Side-chain swaps in a minibinder against a Streptomyces PqqD family chaperone

The binding site on the lasso peptide biosynthesis PqqD family chaperone from Streptomyces poses a mixed chemical problem. Nonpolar side chains lie among charged ones and beside exposed strand backbone, so a partner must cover greasy surface without leaving buried polar groups unpaired. A 94-residue minibinder was varied against this site, with each candidate made from, and compared with, the best design so far, the incumbent. All structures and outcomes here were computed rather than measured.

Target sequence: MSLRMRGDVALCETEDALVLLDERTGRYFQVNRTGALILKELMAGSSVERVAANLARTYPVTLEEASHDVKRLLDQLTEEALVVS

Starting binder sequence: SNFLLQEKSGGKKVKISEIEELKKKALEVLKEEGVLSPELEKRLKEFVKEVIRRVDEEGKEVTKDFVKYRIEAFMDQEGIPQKVVEEYQKVVDQ

In the starting model, binder Leu4, Gln6 and Lys8 formed main-chain hydrogen bonds with target Asn32, Gln30 and Tyr28, respectively. The binder's third helix lay across the target's strands, and binder Arg54 and Arg70 formed salt bridges with Glu23 in a target loop.

For the Y69I variant, the predicted affinity declined. Binder Tyr69, in the third helix, had touched target Cys12, Thr14, Val19, Leu21 and Tyr28. Isoleucine kept all but Thr14, while binder Ser9 lost its contacts with target Arg27 and Tyr28. A shorter, branched side chain may cover this broad patch less well.

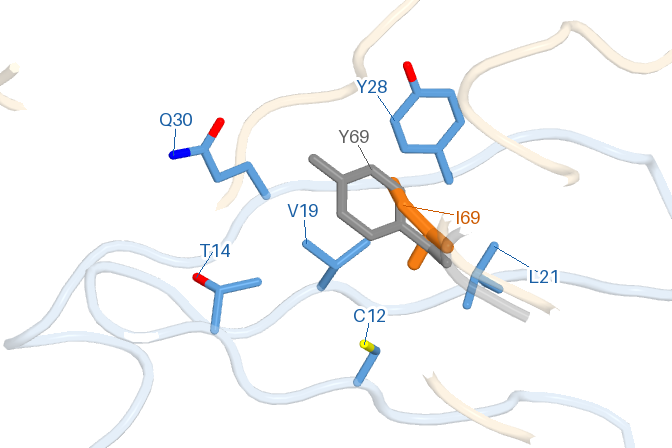
Y69I is shown with the old side chain in gray, the new one in orange, and target residues including Cys12, Thr14, Val19, Leu21 and Tyr28 in blue. Throughout, dashed lines are the polar contacts of just the one model drawn; a bond that most other predictions lack is treated as absent in the text.

Computationally, the candidate carrying F3L bound comparably to the incumbent. Either residue at this binder loop position hydrogen-bonded to target Asn32 through its own backbone, which probably explains why the ring was dispensable.

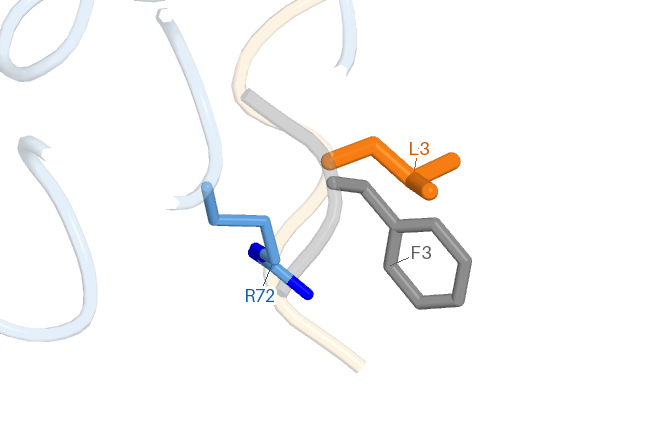
F3L is shown with target Arg72.

The Q6Y swap reduced predicted binding. Gln6, in the binder's first strand, had paired backbone to backbone with target Gln30. Tyrosine instead met target Thr34, Tyr59 and Asp69, hydrogen-bonding to the last, and the binder sat in a different orientation. The new contacts apparently did not compensate for the original strand pairing.

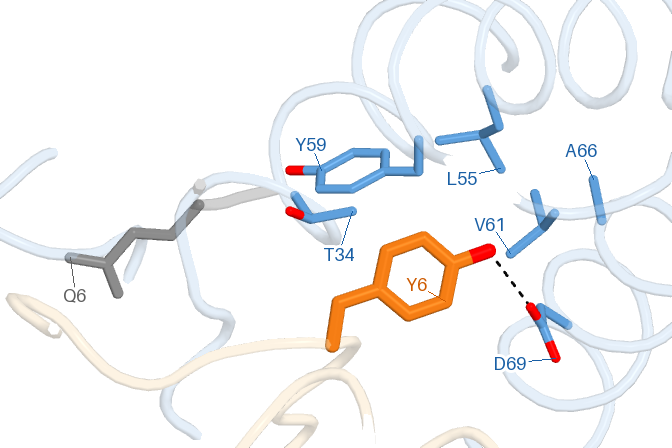
Q6Y is shown near target Thr34, Tyr59 and Asp69, with the old binder laid onto the new pose.

With V62W, the modelled affinity improved greatly, and this candidate became the incumbent. Valine in this binder loop had rested against target Gly26, whereas tryptophan lay against target Glu23 and hydrogen-bonded to its backbone. An indole offers both a broad face and an NH donor, which plausibly suits this target loop. Elsewhere, binder Ala73 reached target Cys12, while binder Ser9 lost its contacts and Lys60 gave up its own bond to the Glu23 backbone.

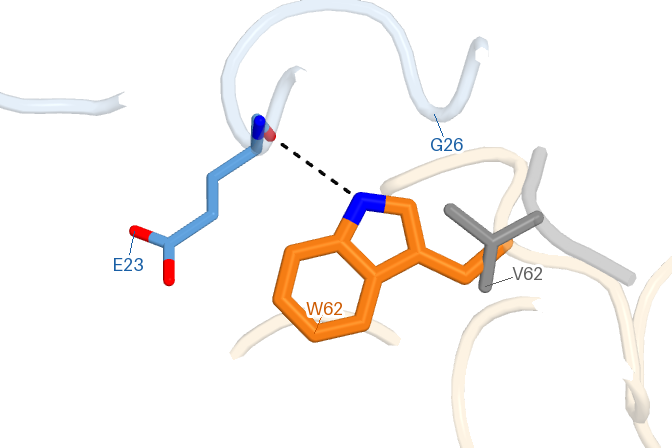
V62W is shown beside target Glu23 and Gly26.

The binder carrying L4A was predicted to bind about as well as the incumbent. Leu4, in the binder's N-terminal loop, had nestled among target Thr34, Asp69, Arg72 and Leu73 and paired with the Asn32 backbone. Alanine only grazed the target. However, binder Phe3 moved against target Ile38 and Asp69, and binder Asn2 bonded to Asn32, so neighbors may have compensated.

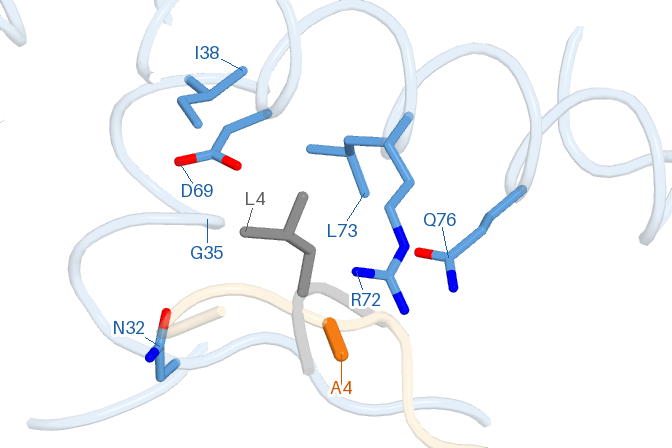
L4A is shown among target Asn32, Ile38, Asp69, Arg72 and Leu73.

In this binder, A73H weakened computed binding. Ala73, in the third helix, had touched target Cys12. Histidine retained that contact, reached target Ala10 and hydrogen-bonded to the Leu11 backbone, but binder Arg70 lost Ala10 and binder Glu72 lost Cys12. The larger ring may have gained its contacts at the expense of its neighbors' fit.

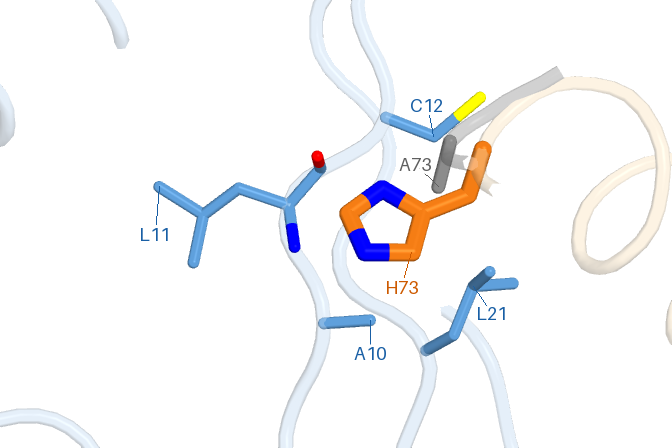
A73H is shown with target Ala10, Leu11, Cys12 and Leu21.

For the L4V variant, the predicted affinity held steady. Like alanine, valine gave up the leucine's seat against the target helices and its backbone bond to Asn32, leaving only glancing contacts. Binder Phe3 again reached target Asp69, consistent with a terminus that can settle in alternative ways.

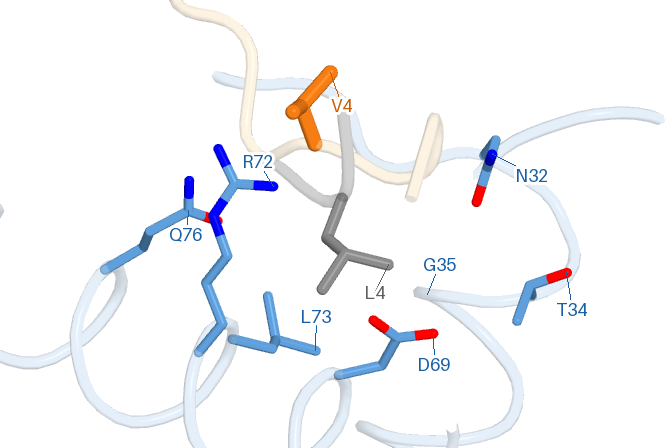
L4V is shown near target Asn32, Thr34, Asp69, Arg72 and Leu73.

Computationally, the F66L candidate bound far less favorably than the incumbent. Phe66, in the binder's third helix, had spanned target Leu21, Asp22, Glu23, Gly26, Arg27 and Tyr28, whereas leucine reached only Gly26 and Tyr28. Nonpolar character alone seemed insufficient where a flat ring had bridged the strands and their connecting loop.

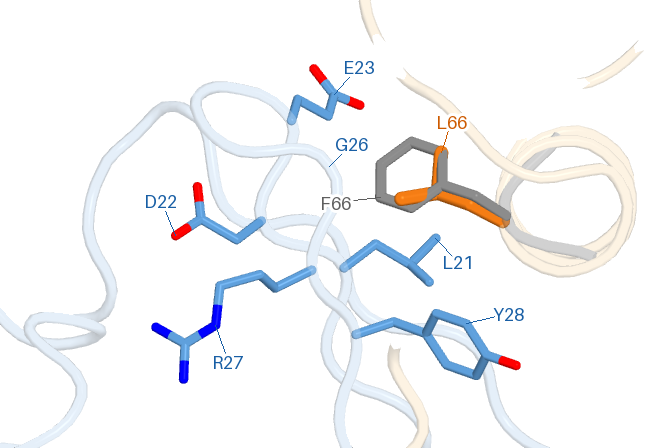
F66L is shown against target Leu21, Asp22, Glu23, Gly26, Arg27 and Tyr28.

The E7D swap did not appreciably alter predicted binding. In the binder's first strand, aspartate preserved the salt bridge to target Arg27 and the contact with Phe29, and it no longer lay close to the like charge of target Glu80. Binder Ser9 also regained its contacts. These apparent gains brought no clear benefit, and the swap was not kept.

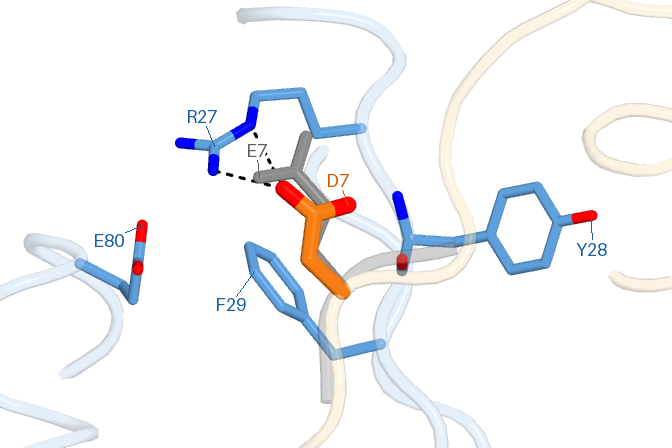
E7D is shown with target Arg27, Tyr28, Phe29 and Glu80.

With W62H, the modelled affinity declined sharply. Histidine touched target Leu21 and Glu23 and hydrogen-bonded to the latter, but the tryptophan's bond to the Glu23 backbone was gone. Binder Lys60 also lost its bond to target Arg24, and binder Phe66 drew away from Asp22 and Glu23. The smaller, more polar ring apparently could not support the same arrangement around this target loop.

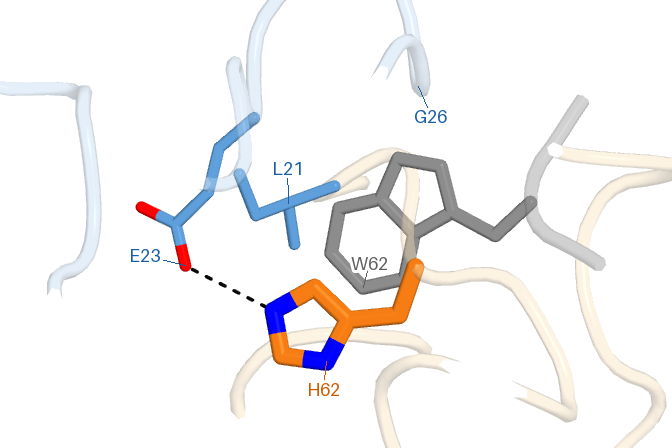
W62H is shown beside target Leu21, Glu23 and Gly26.

The candidate carrying Y69R was computed to bind comparably to the incumbent, in which binder Tyr69 touched target Val19, Leu21 and Tyr28. Arginine kept Leu21 and Tyr28. Its long chain and flat guanidinium group may replace much of an aromatic surface, something the compact isoleucine could not offer.

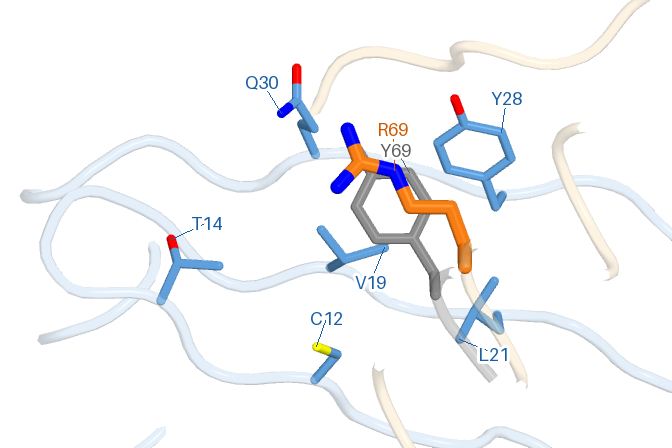
Y69R is shown near target Val19, Leu21 and Tyr28.

The R70E swap greatly reduced predicted binding. Arg70, in the binder's third helix, had lain against target Ala10 and Leu21 while pairing with Glu23, and glutamate touched only target Cys12. The salt bridge from binder Arg54 and the hydrogen bond from Trp62 also disappeared, although binder Lys60 now paired with Glu23. Reversing the charge near this acidic target residue probably disrupted the surrounding network.

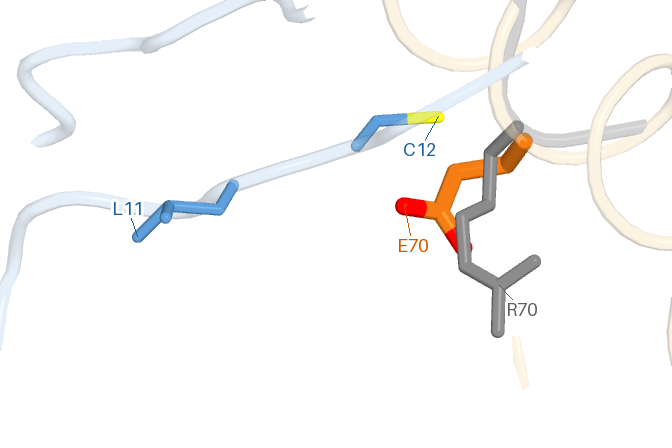
R70E is shown with target Leu11 and Cys12, with the old binder laid onto the new pose.

For the D76Q variant, the predicted affinity improved, making it the incumbent with Trp62 retained. Asp76, farther along the binder's third helix, had made no consistent target contact. Glutamine reached target Cys12 and Glu13 and hydrogen-bonded to the Glu13 backbone. Its extra length and amide donor likely helped, as may the removal of a negative charge near that glutamate.

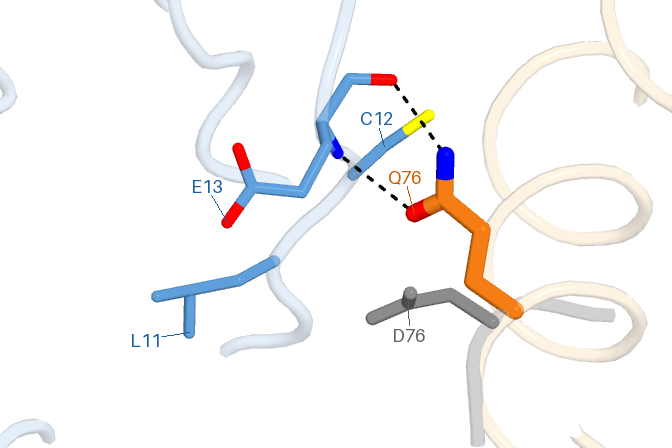
D76Q is shown beside target Leu11, Cys12 and Glu13.

Computationally, the binder carrying F66V bound less favorably than the new incumbent. Of the target surface that Phe66 had covered, valine touched only Tyr28, again suggesting a need for the ring's reach. The contacts did not explain why the penalty was milder than for leucine, which had been compared with a different incumbent.

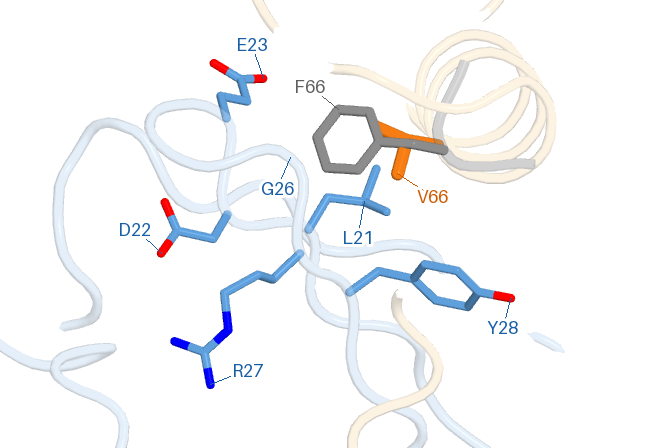
F66V is shown against target Leu21, Asp22, Glu23, Gly26, Arg27 and Tyr28.

In this binder, D65M left modelled binding essentially unchanged. Aspartate and methionine at this third-helix position both leaned on target Tyr28, and the more hydrophobic side chain found no additional partner.

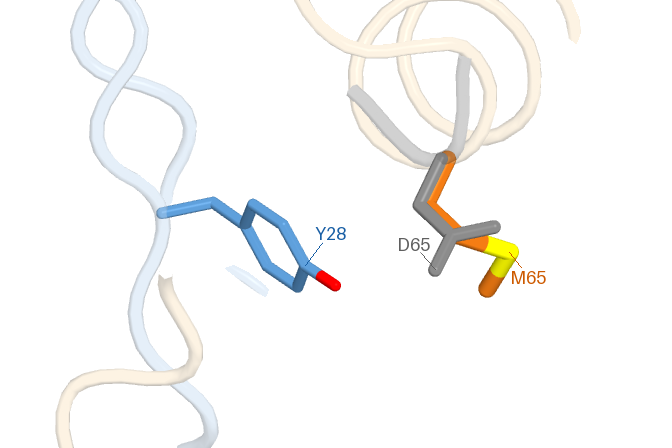
D65M is shown with target Tyr28.

With Y69D, the computed affinity fell steeply. Binder Tyr69 had covered target Val19, Leu21 and Tyr28, whereas aspartate scarcely reached the surface. Binder Arg54 and Trp62 also lost their bonds to target Glu23. A short carboxylate, costly to strip of water, is probably a poor match for this largely nonpolar patch.

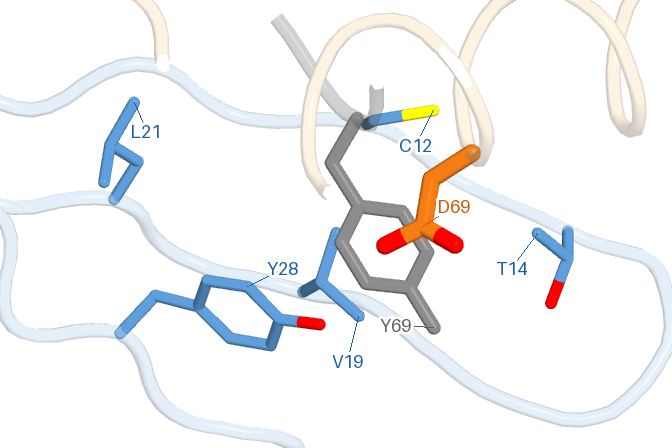
Y69D is shown near target Cys12, Thr14, Val19, Leu21 and Tyr28.

The E7D swap, repeated on the binder containing Gln76, gave predicted binding comparable to the incumbent's. Aspartate again held target Arg27 and Phe29 while avoiding Glu80, and binder Ser9 bonded to the target Tyr28 backbone. Either acid appeared adequate, and Glu7 stayed.

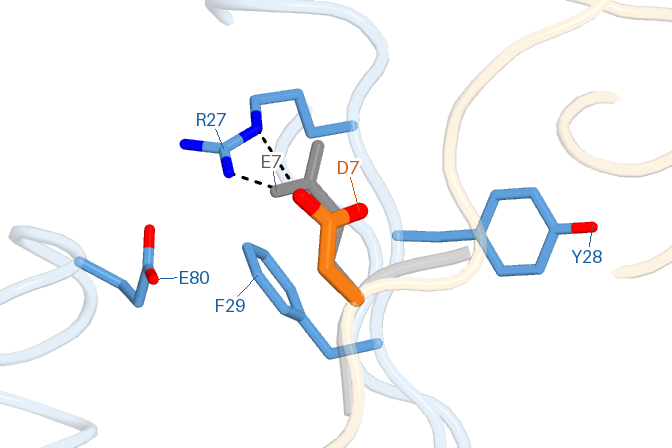
E7D is shown among target Arg27, Tyr28, Phe29 and Glu80.

The best design overall carried V62W and D76Q and was predicted to bind far better than the start, with a confidently modelled interface.

Final binder sequence: SNFLLQEKSGGKKVKISEIEELKKKALEVLKEEGVLSPELEKRLKEFVKEVIRRVDEEGKEWTKDFVKYRIEAFMQQEGIPQKVVEEYQKVVDQ

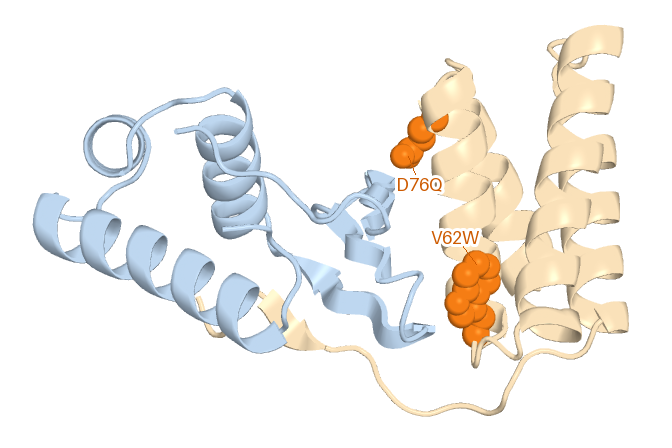
The whole final complex is shown with the target in pale blue, the binder in pale orange, and the side chains introduced by V62W and D76Q as orange spheres.

Taken together, the predictions favored a binder that gripped the region around target Glu23 with large aromatic side chains and positive charge. On the binder, this meant tryptophan at position 62 to bond to the target backbone, phenylalanine at 66 to span the surface from target Leu21 to Tyr28, and arginine at 70 to pair with Glu23 alongside Arg54. Binder position 69 needed a long side chain with a flat group, tyrosine or arginine, over target Leu21 and Tyr28. Glutamine at 76 extended the interface to the target Glu13 backbone, while the binder's N-terminal segment supplied main-chain pairing with target Tyr28 and Gln30.

The predictions disfavored smaller side chains at binder positions 62 and 66, isoleucine or aspartate at 69, an acid at 70, histidine in place of the small Ala73, and tyrosine at 6, which lost its strand pairing. Binder positions 3, 4, 7 and 65 tolerated the swaps tried but gained nothing clear from them.